# Mutations in a minibinder directed at a putative phosphate transport regulator

The starting design was a helical minibinder of 71 residues, set against a mostly helical surface of a putative phosphate transport regulator from Actinomycetota. All structures and binding outcomes described here were computed, and none was measured experimentally.

Target sequence: MRFSLRPQDDAFYKFFIEAAENIVKGTAILAELGEAEVDTQSVSERLVEVEHANDEITHELYNKINSTFVTPLDREDMYQLGSQLDDVMDHIEAAGNLVYLYGLSELPSLPREMVEIVDVLKAQAAITVEAMPKLKGMDPSLRDYWIECNRLENDGDRAYRMLLVRLFSGEYEALTVLKLKEVADELEKACDAFEHVSNTVETISVKES

Starting binder sequence: SEEEKAAAIRIFQIVAQNPKLDWSDVDEIIELLKANLDLSDADIAQLETARAAFRARFPGNSPEAEARRQQ

This is the structural model for those sequences.
């Protein structure tokens, strides 16, 4: 058993909580793309800002891990969790940036299946931000988190497959199909990154039980 | 146009390498391409080649493999 809760240990948990809060903000900004009138440049610029803020949190976490002799969790697990939270935000930012750069605001609306993937990401973000404080003290309800996160990833996979099929429906010119596919790929990678976060939380929970 | 057909077929060839798709997803895309484009016999042969390669690469994504996992 590692040392039980100490005041300096709170800083590690605060980094994870702040990263997850930024991801909630990022998914909310990304969800604006489903609205009838959206400023895709504004969406992209704000996602860049949130991703940058999350990258700074990740660097601060790594510096804290490196400067602390006794940590509340395994260093490797904390590095991995921080990296995976950053990956989620990276893919969210990439998806929003591609929508802007590819001029996809010219479409009347994004495909419904793409909006479904974004809704999955919002749900994954919401349960992830709720889970991060539970790492302090290893709340038994963390099990519900990684089970639900994995179920949501399955929903995202299904929407992604339906989207890929829909791209060939005849609604879109070939260049637009390619652009939409690249956005979809980033969204799917964000769903996978959330699953990786939940798997790391499960690993931590097993180690500390 | 011929350029549109060539682009759509090329994009399908890329998509048909995606391990997340099952065999029925790929079959459905081929039917959509046939319905929406004026495909030649040579074009259809390209789609069939990609489908065969997909099935060979991902045999676990077949209806038969899915049925066995559910038993």
């Amino acid at each position: 058993m590692r040392f039980s809760l100490r005041p300096q240990d709170d800083a590690f948990y605060k980094f994870f909580i702040e990263a997850a809060e930024n991801i909630v903000k990022g998914t909310a900004i990304l969800a604006e793309l489903g609205e009838a009138e959206v400023d895709t440049q504004s969406v992209s610029e704000r996602l860049v800002e949130v991703e940058h803020a999350n990258d700074e949190i990740t660097h601060e976490l790594y510096n804290k891990i490196n400067s602390t002799f006794v940590t509340p969790l395994d260093r490797e697990d904390m590095y991995q969790l921080g990296s995976q939270l950053d990956d989620v935000m990276d893919h969210i930012e990439a998806a929003g940036n591609l929508v802007y750069l590819y001029g996809l605001s010219e479409l009347p609306s994004l495909p419904r299946e793409m909006v479904e993937i974004v809704d999955v990401l919002k749900a994954q973000a919401a349960i992830t931000v709720e889970a991060m404080p539970k790492l302090k003290g290893m709340d038994p309800s963390l099990r519900d988190y990684w089970i639900e996160c994995n179920r949501l990833e399955n929903d995202g996979d299904r929407a992604y497959r339906m989207l890929l099929v829909r791209l060939f429906s005849g609604e879109y010119e070939a260049l637009t199909v390619l652009k939409l596919k690249e956005v979809a790929d980033e969204l799917e990678k964000a769903c996978d990154a959330f699953e990786h976060v939940s798997n790391t939380v499960e690993t931590i929970s097993v180690k500390e039980s | 146009s011929e350029e549109e057909k060539a682009a759509a077929i090329r994009i399908f060839q890329i998509v048909a390498q995606n391990p997340k798709l099952d065999w029925s997803d790929v079959d459905e895309i081929i039917e959509l391409l046939k319905a929406n484009l004026d495909l030649s016999d040579a074009d259809i042969a390209q789609l069939e080649t990609a489908r065969a390669a997909f099935r060979a690469r991902f045999p676990g994504n077949s209806p038969e493999a899915e049925a066995r996992r559910q038993q």

The binder's first two helices gathered around target F168, which contacted I11, F12 and V15 of helix 1 and I29, L32 and L33 of helix 2. In the connecting loop, binder K20 formed salt bridges with target E153, D157, E188 and D192. Binder D22 and D25 paired with target R161, while binder E4 and N36 made hydrogen bonds to the target backbone. Each variant was made from the template, the best design up to that point.

## R10I and F58Y

Predicted affinity was higher with R10I and F58Y than for the starting design. Neither binder position, 10 in helix 1 or 58 in a loop, made lasting contact with the target before or after mutation, so the contacts did not explain the gain. Both mutations entered the template.

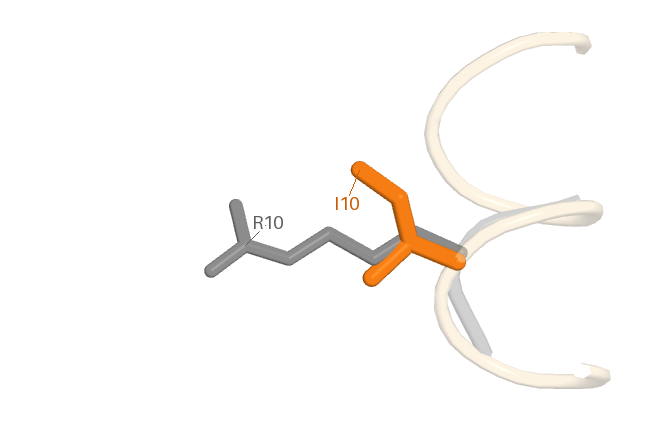
Close-up of R10I, with the old side chain in gray and the new one in orange; target residues, blue in close-ups, are too distant to appear here. Here and below, any dashes link polar atoms that lie close in one sampled model; the text follows the consensus of the predictions, so the two can differ.

## E3D and I11G

The variant carrying E3D and I11G was expected to be a much weaker binder. In helix 1 of the template, E3 had no persistent target contact, whereas I11 lay against target F168, A174 and V177. The variant could not be placed reliably on the target. Glycine would leave that hydrophobic patch uncovered, a plausible cause, although its effect was not separated from that of E3D. The template was retained.

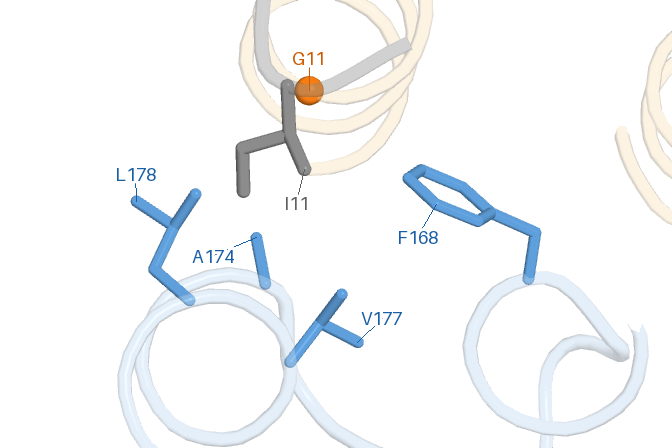
I11G beside target F168, A174, V177 and L178.

## A8G and L32S

Together, A8G and L32S were predicted to be harmful. Binder A8 in helix 1 had grazed target F168 and A174, and glycine kept only the faint contact with F168. Binder L32 in helix 2 had rested on target V165, F168 and S169, but the small, polar serine scarcely reached F168. Reduced nonpolar packing or a helix loosened by glycine could have been responsible. Neither mutation was kept.

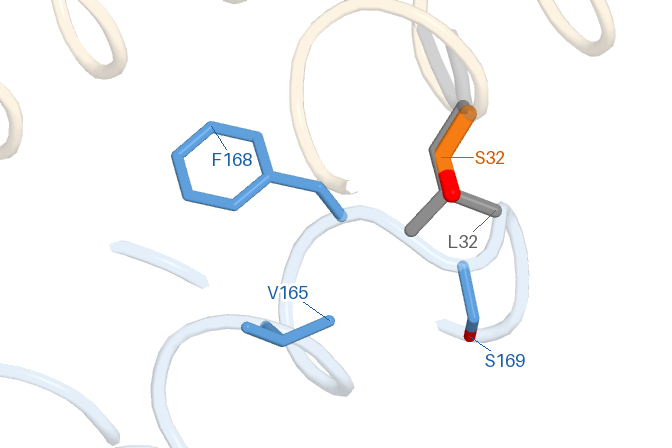
L32S with target V165, F168 and S169.

## V15Q and I29F

With V15Q and I29F, the design was far less likely to bind, by the model. Binder V15 had contacted target F168 and K181, and binder I29 had contacted V165 and F168. No dependable arrangement emerged for the variant. A polar amide at 15 may have suited the F168 ring poorly, or the bulkier phenylalanine may have crowded it. The template did not change.

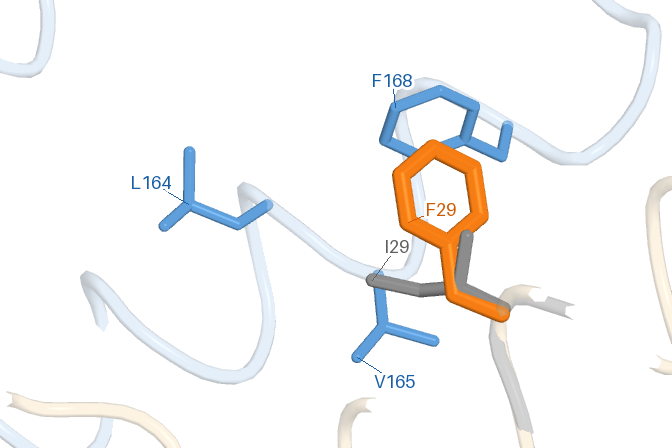
I29F superimposed on the template's pose, with target L164, V165 and F168.

## E4D and L32I

Predicted affinity was much lower after E4D and L32I. Binder E4, early in helix 1, had hydrogen-bonded to the backbone of target A174 despite the like charge of nearby E173. The shorter aspartate held no stable contact. Isoleucine at 32 still met target F168 but no longer V165 or S169, and binder N36 lost its hydrogen bond to the F168 backbone. These conservative mutations thus appeared to loosen the hold of both helices, and they were discarded.

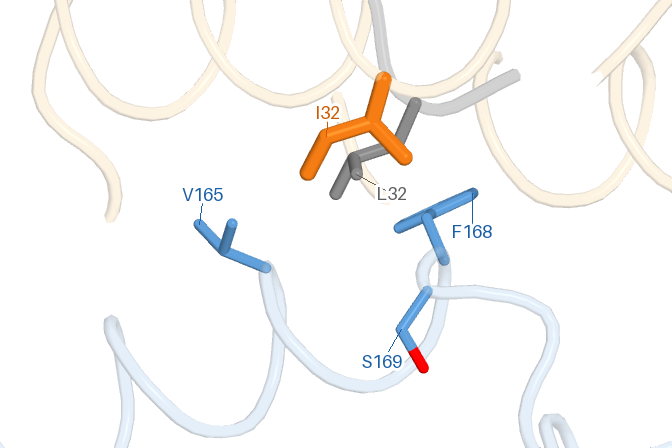
L32I next to target V165, F168 and S169.

## D22L and N36T

D22L and N36T produced a variant expected to bind more strongly than the template. In the binder loop, leucine replaced the salt bridge between D22 and target R161 with packing against the same arginine, whose side chain has a nonpolar stretch. In helix 2, N36 had hydrogen-bonded to the backbone of target F168 and S169, whereas threonine sat against G170. The new packing may have outweighed the lost polar interactions, but the gain could not be assigned to either mutation. This variant became the template.

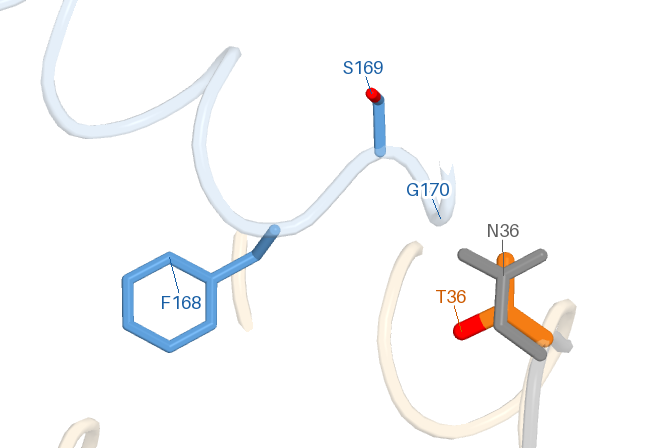
N36T alongside target F168, S169 and G170.

## I11G and D25E

Combining I11G with D25E was predicted to be very harmful. Glycine removed the side chain that had covered target F168, A174 and V177. Binder D25 in helix 2 had formed a salt bridge with target R161 and lain against R161 and V165; glutamate preserved the charge but added length. The binding mode became uncertain, and either mutation could have contributed. Neither was adopted.

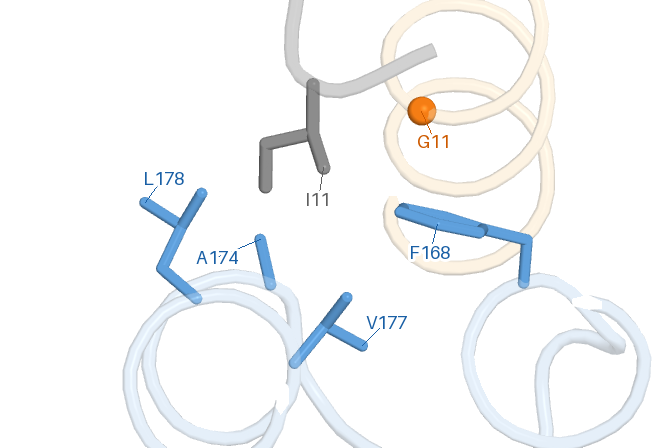
I11G facing target F168, A174, V177 and L178.

## I11G and D43Q

The I11G and D43Q variant had a much lower predicted affinity. Binder position 43, in helix 3, had no sustained target contact with either side chain. G11 only brushed target F168, binder E4 lost its hydrogen bond to A174, and binder F12 no longer packed against F168. This suggested that I11 also helped seat its neighbours in helix 1. The template stood.

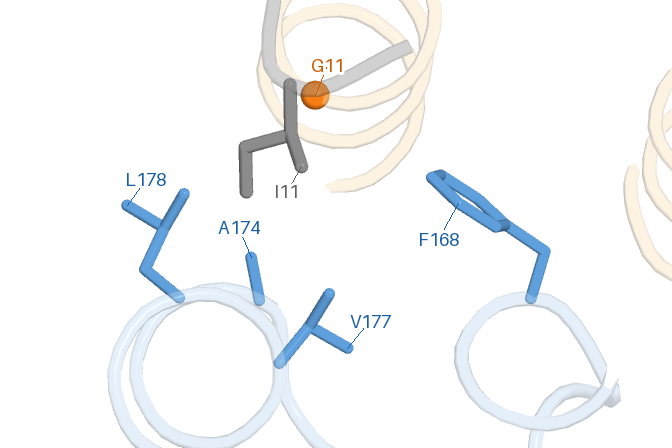
Target F168, A174, V177 and L178 around the I11G mutation.

## I11G and T49A

Pairing I11G with T49A made binding far less likely, by the model. Neither threonine nor alanine at 49 in helix 3 engaged the target steadily. G11 again kept only marginal contact with target F168, and the bond from binder E4 to target A174 disappeared. The recurrence of large losses with different partner mutations pointed to I11G as the probable cause. The variant was set aside.

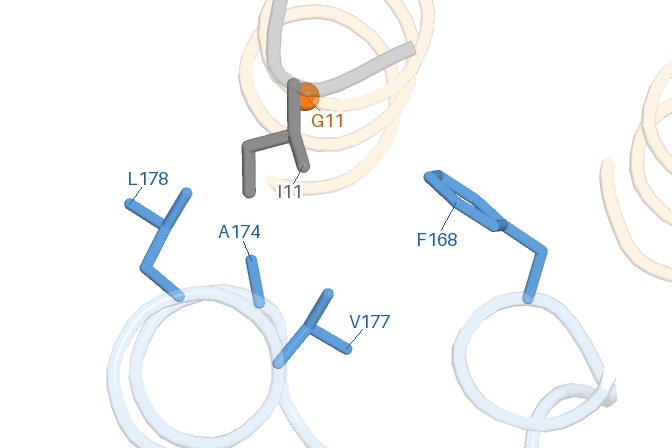
I11G shown with target F168, A174, V177 and L178.

## E4D and L32K

E4D with L32K was predicted to be harmless, leaving affinity about the same. Binder D4 kept the hydrogen bond to the target A174 backbone, though not the packing of E4 against E173 and A174. K32 lost contact with target S169 but still lay on V165 and F168, presumably through its methylene chain. E4D was therefore tolerable here, unlike in its pairing with L32I, although both the partner mutation and the template differed. The variant was not carried forward.

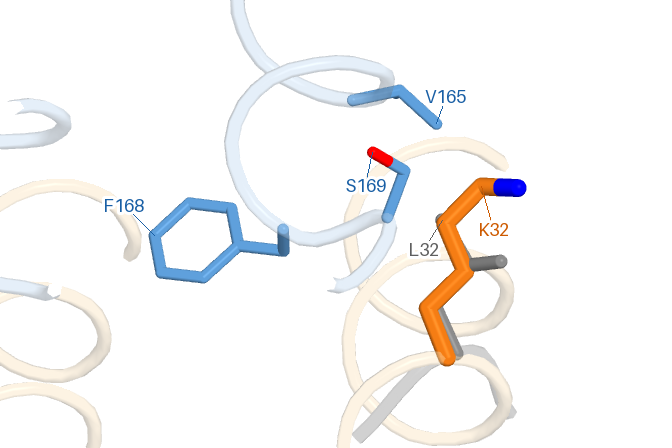
L32K near target V165, F168 and S169.

## F12L and D25E

A much weaker binder was expected from F12L and D25E. Binder F12 had met target F168, and D25 had engaged R161 and V165. The variant had no reliable position on the target. Leucine may have failed to replace the contact between aromatic rings, or the longer glutamate may have fitted poorly against R161. Both mutations were dropped.

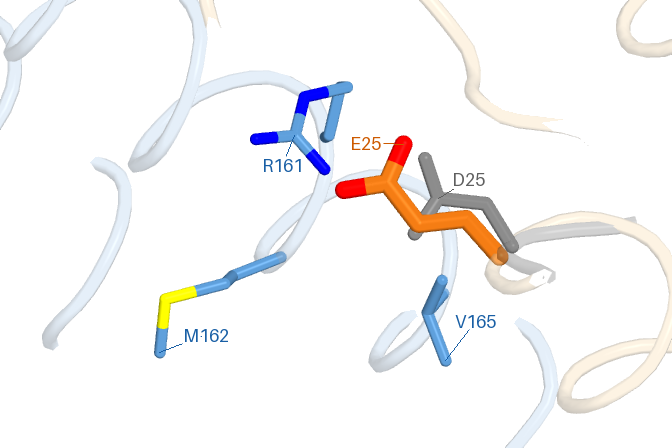
D25E overlaid on the template's pose, with target R161, M162 and V165.

## E4L and K20S

Predicted affinity fell sharply with E4L and K20S. The leucine side chain could not reproduce the hydrogen bond from binder E4 to target A174. Serine lacked the charge and reach with which binder K20 had bridged target E153, D157, E188 and D192 and lain against Y160. Leaving this acidic cluster without its partner was a plausible cost, but the variant's placement was uncertain and neither mutation was isolated. The template was kept.

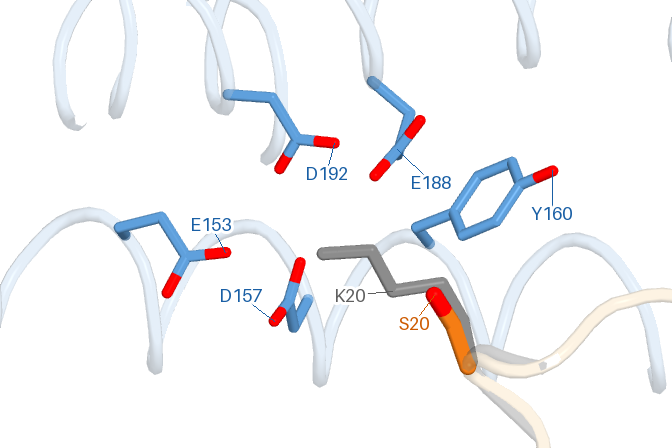
K20S laid onto the template's pose, among target E153, D157, Y160, E188 and D192.

## D25W and I29W

Introducing D25W and I29W was predicted to be severely harmful. These helix 2 positions had faced target R161, V165 and F168, and the variant could not be docked with confidence. Tryptophans on successive turns were probably too bulky for the space, and D25W also removed the charge that had paired with R161. Neither entered the template.

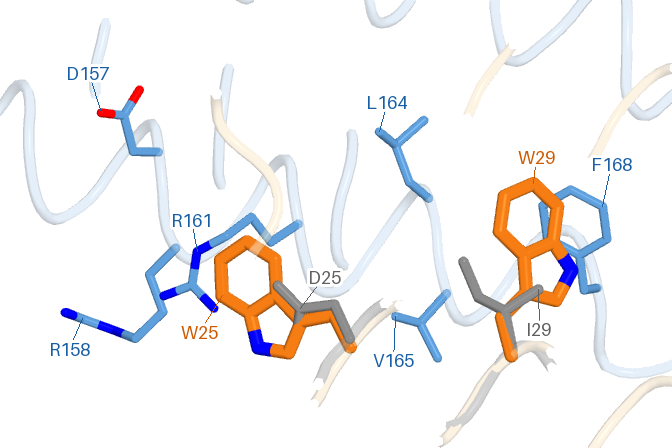
D25W and I29W superimposed on the template's pose, with target D157, R158, R161, L164, V165 and F168.

## N18Y and L21S

The model rated the N18Y and L21S variant far less likely to bind. In the binder loop, N18 had hydrogen-bonded to target Y160, and L21 had nestled against target R161 and L164. No trustworthy complex was obtained. Tyrosine may have been too large to preserve the hydrogen bond, or serine too small and polar to replace the leucine. The template remained in place.

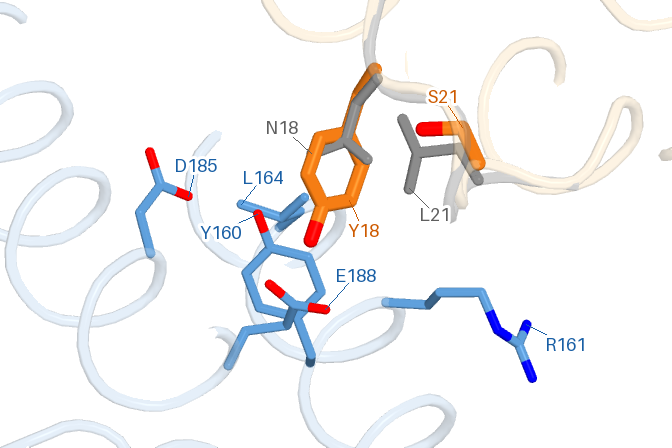
N18Y and L21S overlaid on the template's pose, with target Y160, R161, L164, D185 and E188.

## A8L and L32V

Predicted affinity was essentially unchanged by A8L and L32V. Where binder A8 had only grazed target F168, leucine packed against A174. The shorter valine at 32 retained target S169 but gave up V165 and F168. A gain at one site may have offset a loss at the other, or both effects may have been small. The variant did not replace the template.

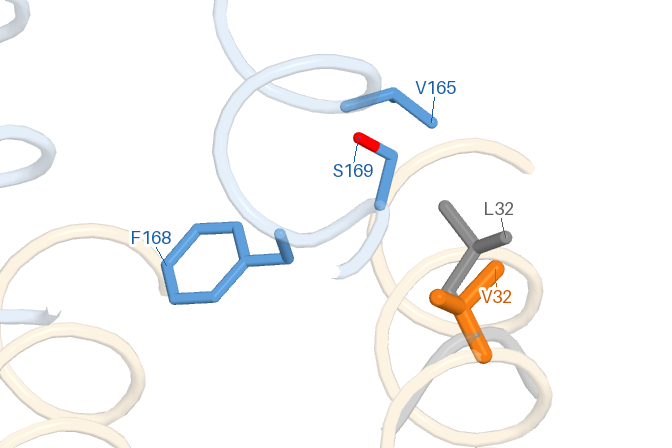
L32V beside target V165, F168 and S169.

## A7Y and L32F

The A7Y and L32F variant was expected to be a weaker binder. Binder position 7 in helix 1 made only glancing contact with target A174 as either residue, and F32 met V165, F168 and S169 as leucine had. The contacts offered no explanation for the decline, and the mutations were not retained.

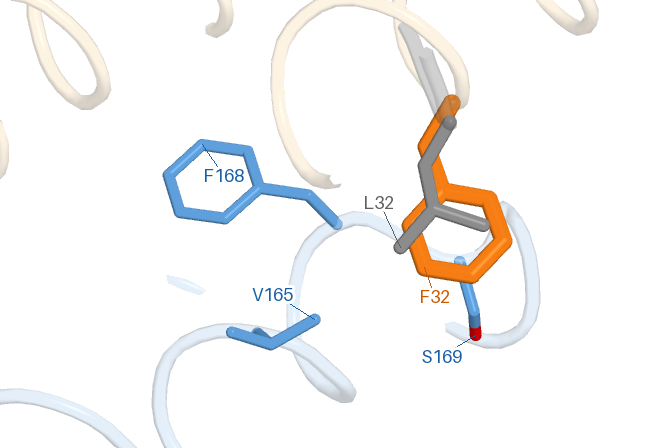
L32F against target V165, F168 and S169.

## The design with R10I, D22L, N36T and F58Y

The best design carried R10I, D22L, N36T and F58Y. Its predicted affinity was much higher than that of the starting design, and its interface was modelled with confidence.

Final binder sequence: SEEEKAAAIIIFQIVAQNPKLLWSDVDEIIELLKATLDLSDADIAQLETARAAFRARYPGNSPEAEARRQQ

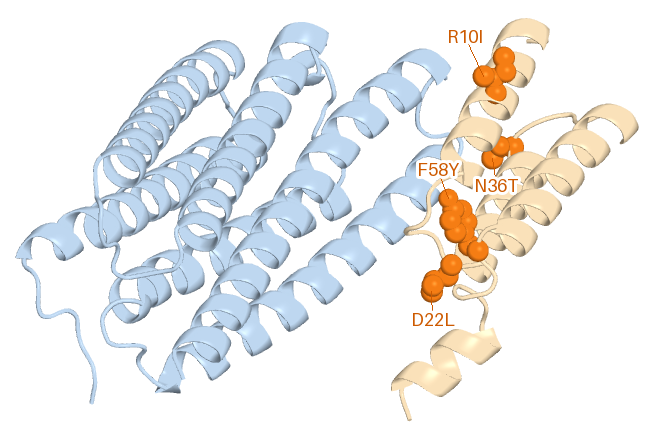
The whole final complex, with the target in pale blue, the binder in pale orange and the side chains that differ from the start as orange spheres.

## What the predictions favored

The predictions favored a hydrophobic cluster around target F168, supplied by binder I11, F12, V15, I29, L32 and L33. The evidence was strongest for a substantial nonpolar side chain at 11, since every variant with glycine there fared far worse. Position 32 was more permissive but depended on context: lysine and valine appeared in neutral variants, and serine, isoleucine and phenylalanine in poorer ones.

Beyond this cluster, the favored binder placed a long positive side chain at 20 among the target's acidic residues, a compact hydrogen-bonding one at 18 beside Y160, and leucines at 21 and 22 with aspartate at 25 around R161. Threonine at 36 met target G170, and an acidic residue at 4 reached the A174 backbone. Because mutations came in pairs, these preferences remained inferences. On that basis, the predictions argued against shrinking binder residues 11, 12, 20 or 21, making 15 polar, or adding bulk at 18, 25 or 29.